Tuning a helical minibinder against an actinomycete protein

The surface this binder covers is a stretch of beta strands carrying aromatic and aliphatic side chains, bordered by polar loops and several basic residues. It belongs to a putative pyridoxamine 5'-phosphate oxidase-related protein from Actinomycetes, possibly one domain of it. The binder has 67 residues and meets it with two helices.

Target sequence: MIDGEIGERLALAQTAWFTSVRPDRSPHTVPVWFVHDEAGLWVASSPSSRKIANVRLNDQVSLAVDGSGGEPLVALAGADILDDVPDHPRVVANFARKYGGFDITTESYSGPLVLLRLTITRWLLEGSAQ

Starting binder: SEEEKKLLRKQIKEAFKDIMEILSSLSEMYSDGVENHSEDDIKEHLEQLGWTIAAFNNFVKLLKKLN

Modelled complex:
């Protein structure tokens, strides 16, 4: 469950580093945008990206937020790929609000975007101590 | 409102920081030799960089409209 101080940090942080597993079992780590709600995290992606291809074969992923600031948030999650982005209007609105009008229903040159719904299974780090 | 302006200034600062971070990662790949890095990694970095640059511009436009 995401609320309180973690939710405030996730609302302000813009870029996270998303790791998925390649078919050869090596990691693939790239920058992504994300939003959150009480149930988890959401990532918008081009459907033809390596991270989507990886998730189709292995849904185990991680997301690292604010790692360079000394107060990292690191989550392990299961990822679901959702193809019909307009069916998630609250998520669409959250991306637009967070990223200066970014419209995930129209923002792709290679076709419509997809959503990765991340259900957090474990927090590895929840910020640094005092 | 002043609260909206304050938030937008934070968003601009964060977007700029992220542009620099993505560029730094790309710079290391190019310094190492682009042929030694996955084309997919480079492509996804470039895509995210483009989105972040567009967001920076839009945050600035929004801040200017509040003045």
């Amino acid at each position: 469950m995401i609320d309180g101080e973690i939710g405030e940090r996730l609302a302000l942080a813009q870029t996270a580093w998303f790791t998925s597993v390649r078919p050869d079992r090596s990691p693939h780590t790239v920058p992504v945008w994300f939003v959150h709600d009480e149930a988890g995290l959401w990532v918008a992606s081009s459907p033809s990206s390596r991270k989507i291809a990886n998730v189709r074969l292995n849904d185990q992923v991680s997301l690292a937020v604010d790692g360079s600031g000394g107060e990292p948030l690191v989550a392990l999650a299961g990822a679901d790929i959702l193809d019909d982005v307009p069916d998630h209007p609250r998520v669409v609105a959250n991306f637009a609000r967070k990223y200066g009008g970014f419209d995930i229903t129209t923002e792709s040159y290679s076709g419509p975007l997809v959503l990765l719904r991340l259900t957090i299974t474990r927090w590895l780090l929840e910020g640094s101590a005092q | 409102s002043e609260e909206e302006k304050k938030l937008l200034r934070k968003q601009i600062k964060e977007a700029f920081k992220d542009i620099m971070e993505i560029l730094s990662s790309l710079s290391e790949m190019y310094s190492d030799g682009v042929e030694n890095h996955s084309e997919d990694d480079i492509k996804e970095h470039l895509e995210q960089l483009g989105w972040t640059i567009a967001a920076f511009n839009n945050f600035v436009k929004l801040l200017k409209k509040l003045n």

Every structure here, and every gain, loss or tie, is a computational estimate rather than a measurement. Each mutant carries one replacement and is compared with the working design, meaning the best one so far.

1. E to K at position 44. This glutamate, on the binder's second helix, hydrogen-bonds to the target's H28 and R50 backbone, forms a salt bridge with K51, and lies against V30, S49 and R50. The mutant is strongly disfavored by the calculation. No reliable docked structure emerges, plausibly because a positive charge now faces a basic patch.

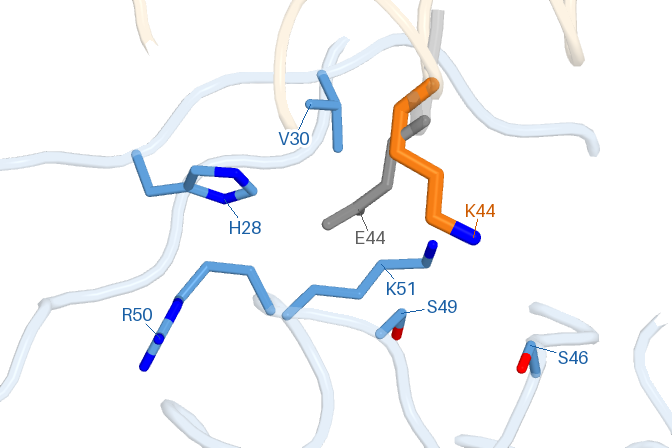
E to K at position 44 near target H28, R50 and K51, with the old side chain in gray, the new one in orange and target residues in blue. Only one of the repeated predictions is pictured each time, with dashes for its possible hydrogen bonds; the discussion ignores those that don't recur across predictions.

2. E to H at position 44. The starting point is again the glutamate linking target H28, R50 and K51. Predicted affinity is far lower, and the binder's placement is uncertain. Histidine can hydrogen-bond, but it is mostly neutral and probably cannot stand in for the carboxylate.

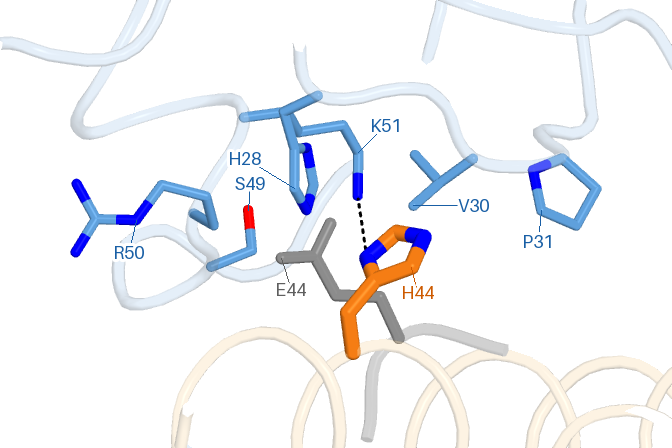
E to H at position 44, with target H28, V30, R50 and K51.

3. W to F at position 51. The binder's tryptophan, on the second helix, rests on target W33, F102 and L113. Computed binding goes down sharply. There is no trustworthy model to inspect, but the smaller ring may cover too little of this hydrophobic patch.

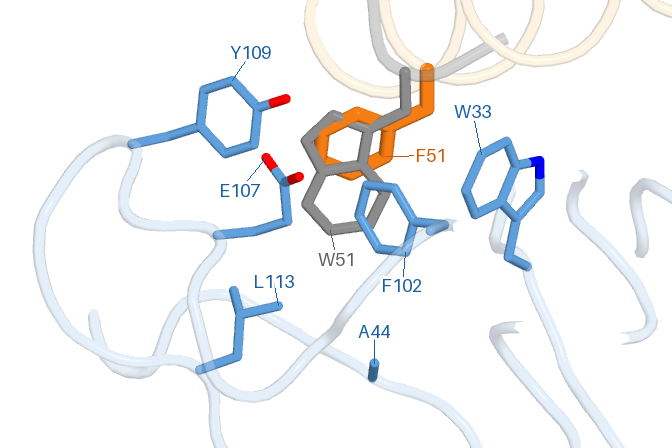
W to F at position 51, with target W33, F102 and L113.

4. W is the next residue tried at position 44, E to W, in place of the glutamate that sits on target V30 and pairs with K51. The replacement is predicted to be highly deleterious. The complex cannot be modelled with confidence; a bulky, uncharged ring seems a poor match for this polar site.

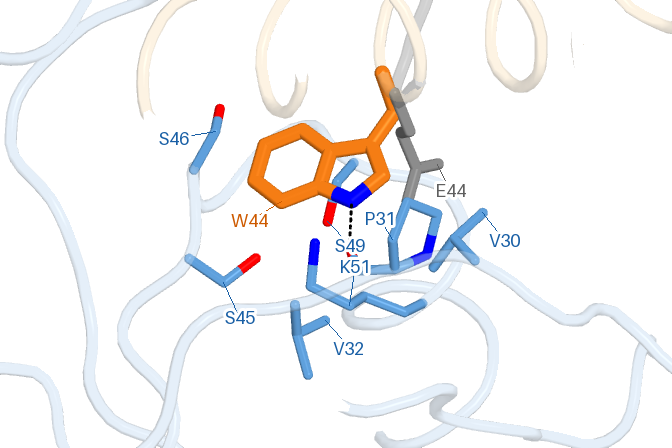
E to W at position 44, with target V30, S49 and K51.

5. Q to K at position 48. The glutamine, one turn along from binder position 44, lies across target P31, V32 and W33. Lysine is predicted to diminish binding greatly. No convincing binding mode is found, perhaps because burying a charge against these nonpolar residues is costly. The starting sequence remains the working design.

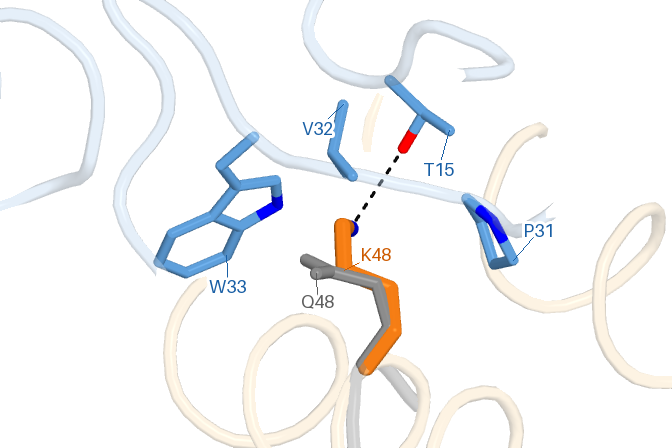
Q to K at position 48, with target P31, V32 and W33.

6. D to S at position 18. On the first helix, this aspartate presses against target T15 and hydrogen-bonds to its side chain and backbone. The mutant is favored by the calculation and becomes the working design. Serine keeps the side-chain bond, while binder S25 gains contact with target W17 and binder T52 bonds to target W33. A smaller, neutral group may let the helices settle better.

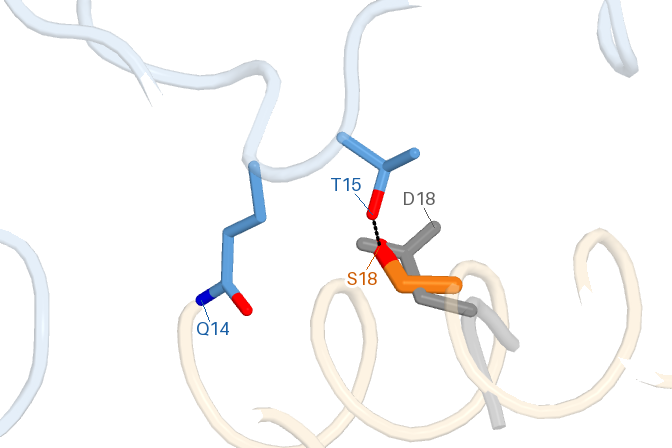
D to S at position 18, with target Q14 and T15.

7. E to S at position 21. In the working design, this first-helix glutamate only grazes target T15 and W17. The replacement is predicted to be neutral and is not kept. Serine just brushes W17, suggesting that little depends on this side chain.

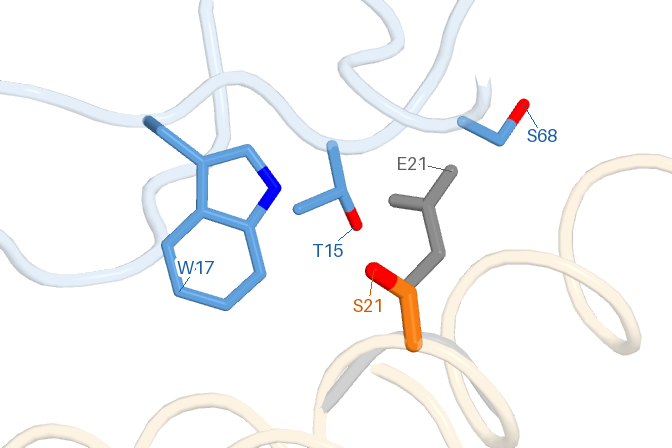
E to S at position 21, with target T15 and W17.

8. D to V at position 41. This second-helix aspartate has a salt bridge to target R22 and a hydrogen bond to H28. Computed binding goes up, and the valine is carried forward. It trades those polar links for packing against H28. An exposed salt bridge often nets little after the cost of shedding water, which may explain why a nonpolar contact does better.

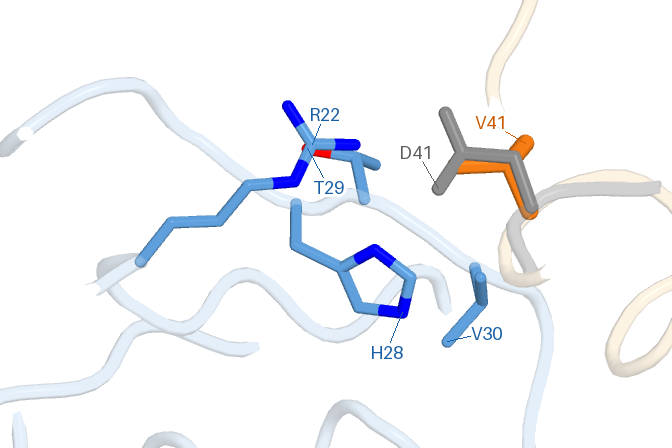
D to V at position 41, with target R22 and H28.

9. E to D at position 44. The glutamate still ties together target H28, V30, S49, R50 and K51. Predicted affinity is much lower. Aspartate retains the K51 salt bridge and the V30 contact but loses H28, S49 and R50, and binder V41 gains contact with V30. Charge alone is evidently insufficient: the extra methylene probably supplies the necessary reach.

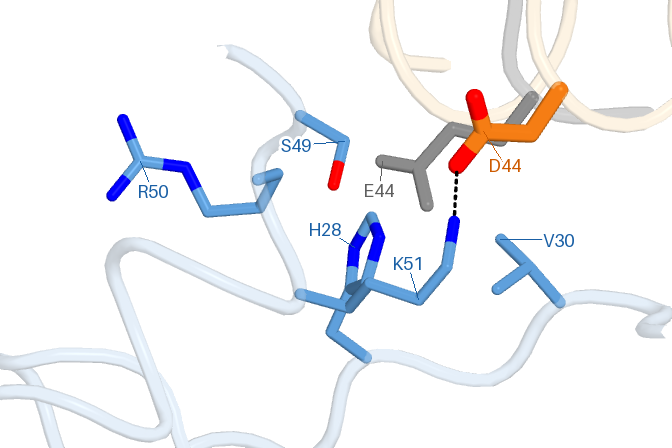
E to D at position 44, with target H28, V30, R50 and K51.

10. I to Y at position 22. The isoleucine, on the first helix, sits against target P31. Tyrosine is predicted to be very deleterious. It still touches P31 and adds packing and a hydrogen bond with T15, but binder E14, S25 and V41 lose their contacts with target L12, W17 and H28, respectively. The larger ring may wedge the partners apart.

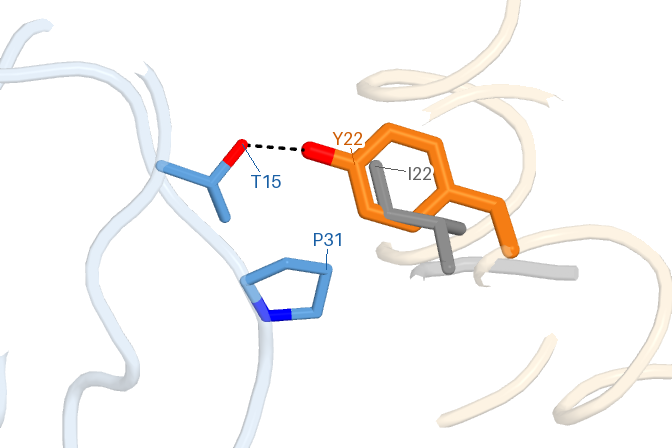
I to Y at position 22, with target T15 and P31.

11. E to D at position 21. The glutamate now lies close to target D66, another negative charge. Computed binding is essentially unchanged, so glutamate stays. Aspartate makes only glancing contact with W17 and D66, consistent with a peripheral position where mild repulsion matters little.

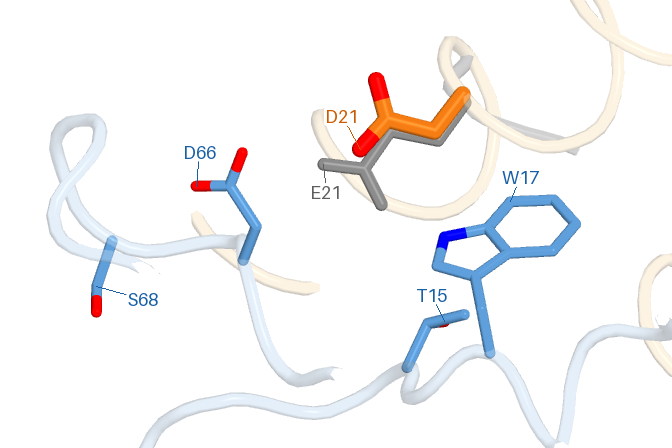
E to D at position 21, with target W17 and D66.

12. E to K at position 47. This second-helix glutamate skims target S46 and S110. The calculation disfavors the mutant. Lysine touches the same serines just as lightly, but binder V41 and E44 lose hold of target H28, while binder D40 picks up H28 and R22. The reversed charge may disturb the neighboring network at the target's basic patch.

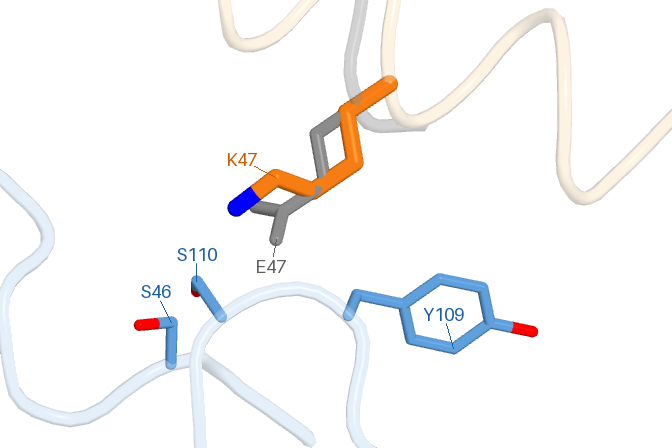
E to K at position 47, with target S46 and S110.

13. E to I at position 44. Besides its bonds to target H28, R50 and K51, the glutamate packs against V30 and S49. Computed binding drops steeply. Isoleucine keeps only V30, and binder V41 and Q48 come off target H28 and W33, respectively. Taken together, the replacements here suggest that both the length and the charge of glutamate are needed.

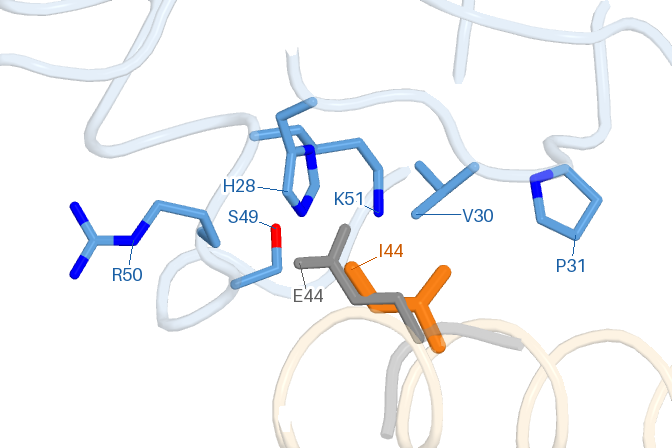
E to I at position 44, with target H28, V30, R50 and K51.

14. T to L at position 52. The threonine, on the second helix, hydrogen-bonds to target W33. Leucine is predicted to diminish binding. It packs against W33 without that bond, and the contacts of target Q14 shift from binder Q11, E14 and A15 to binder F59. A small polar partner appears to suit this side of W33 better than added hydrophobic bulk.

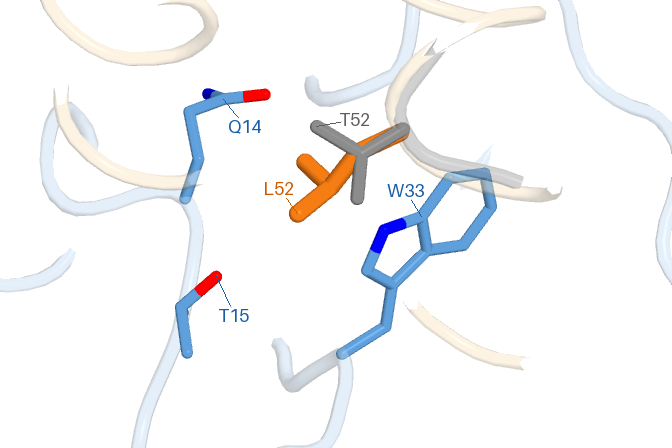
T to L at position 52, with target Q14 and W33.

15. D to E at position 40. This second-helix aspartate leans on target R50 and forms a salt bridge with it. Predicted affinity is about the same, and aspartate is retained. Glutamate makes the same contacts, presumably because the flexible arginine accommodates either length.

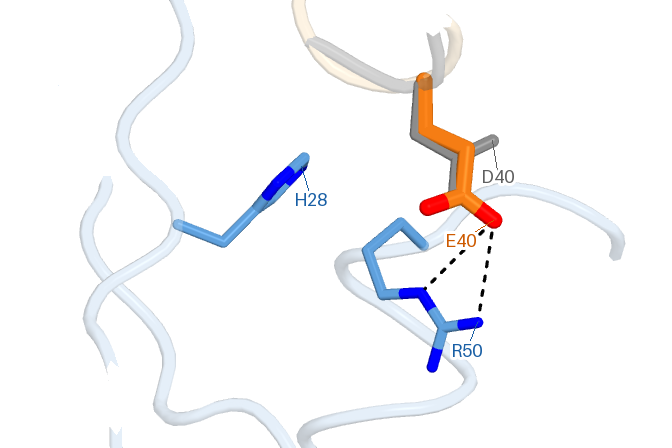
D to E at position 40, with target H28 and R50.

16. S to V at position 18. The serine adopted earlier hydrogen-bonds to target T15. Predicted affinity is lower. Valine touches T15 but cannot bond to it, and binder E14 and S25 lose target L12 and W17, respectively. With the aspartate result, this points to a preference for something small, neutral and polar.

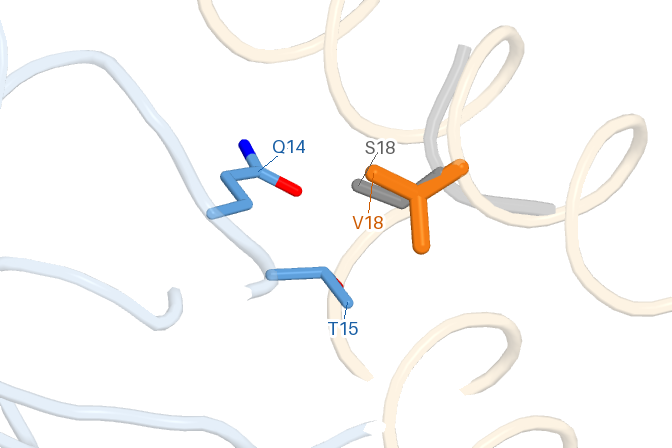
S to V at position 18, with target Q14 and T15.

17. Q to T at position 48. The glutamine spans target P31, V32 and W33. Threonine is predicted to boost binding and joins the working design. It gives up W33 but keeps P31 and V32 and hydrogen-bonds to the P31 backbone. Binder S18 engages target T15 more fully, and binder A15 packs on target Q14, although the backbone bonds to Q14 disappear. Unlike lysine, a short neutral side chain can probably satisfy the backbone here without burying a charge.

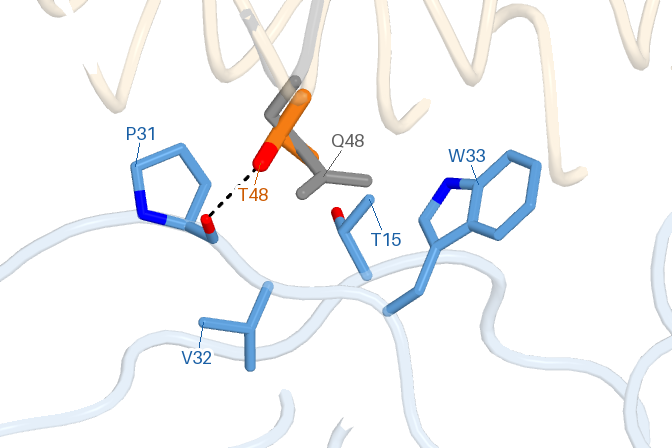
Q to T at position 48, with target P31, V32 and W33.

18. V to L at position 41. The valine rests against target H28. The calculation shows no real preference, so valine stays. Leucine also packs on H28; binder S25 regains target W17, while binder A55 and N58 lose packing with target Y99 and G100. Either aliphatic side chain seems adequate.

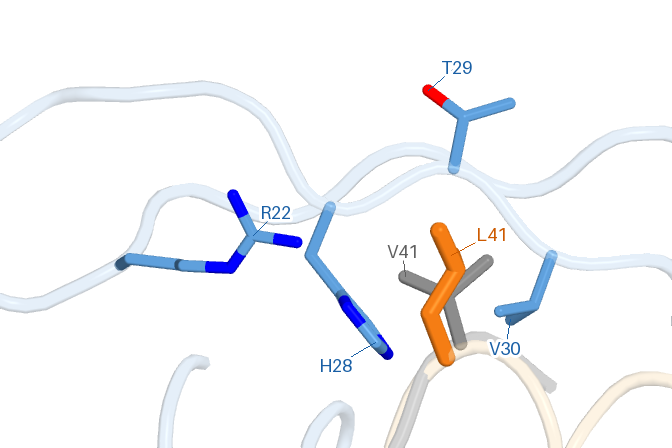
V to L at position 41, with target R22 and H28.

19. A to Q at position 15. This first-helix alanine packs against target Q14. Computed binding goes down, and the replacement is dropped. Glutamine adds a hydrogen bond to Q14, but binder F59 loses its contact with that residue. The longer side chain may crowd out packing worth more than the new bond.

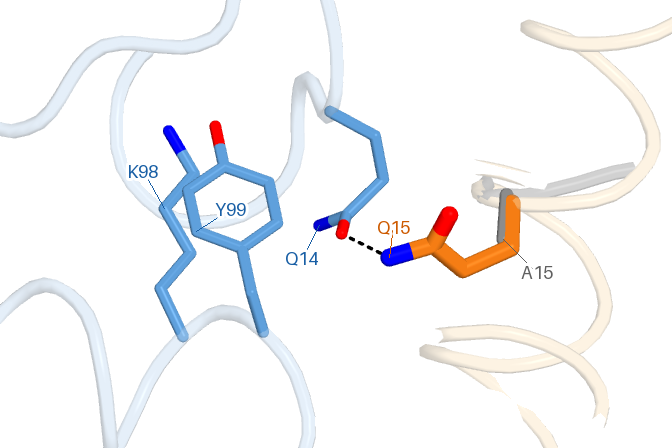
A to Q at position 15, with target Q14, K98 and Y99.

The best design overall is mutant 17, which combines D to S at position 18, D to V at position 41 and Q to T at position 48. Its predicted affinity is far higher than that of the start, and its interface is modelled with confidence.

Final binder: SEEEKKLLRKQIKEAFKSIMEILSSLSEMYSDGVENHSEDVIKEHLETLGWTIAAFNNFVKLLKKLN

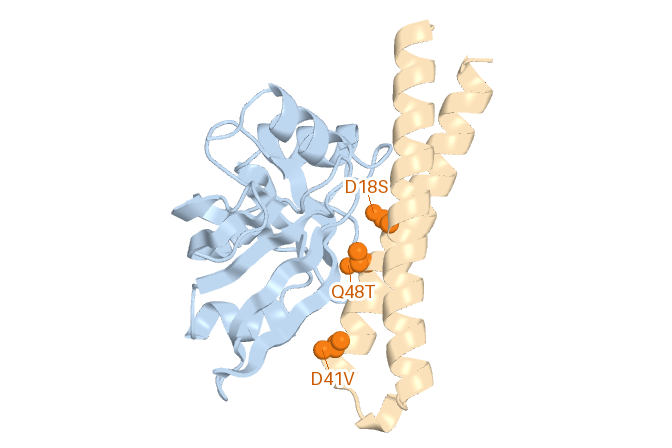
The final complex, with the target in pale blue, the binder in pale orange and the side chains that differ from the start as orange spheres.

So what does this target want? The predictions favor an interface carried mainly by the second helix. Binder position 44 calls for glutamate, reaching target H28, R50 and K51, and position 51 for tryptophan, over target W33 and L113. Small hydroxyl side chains are preferred at binder positions 18, 48 and 52, where they bond to target T15, the P31 backbone and W33. Valine or leucine suits position 41 against target H28, and compact nonpolar residues suit positions 15 and 22. Position 40 accepts either acid, and position 21 tolerates both replacements tried. Binder A55, N58 and F59 cover the target around Y99 and G100, but remain untested.

The calculations argue against lysine at binder positions 44, 47 and 48, against shortening the side chains at 44 and 51, and against added bulk at 15, 22 and 52. A new hydrogen bond does not guarantee better predicted binding when packing elsewhere is lost.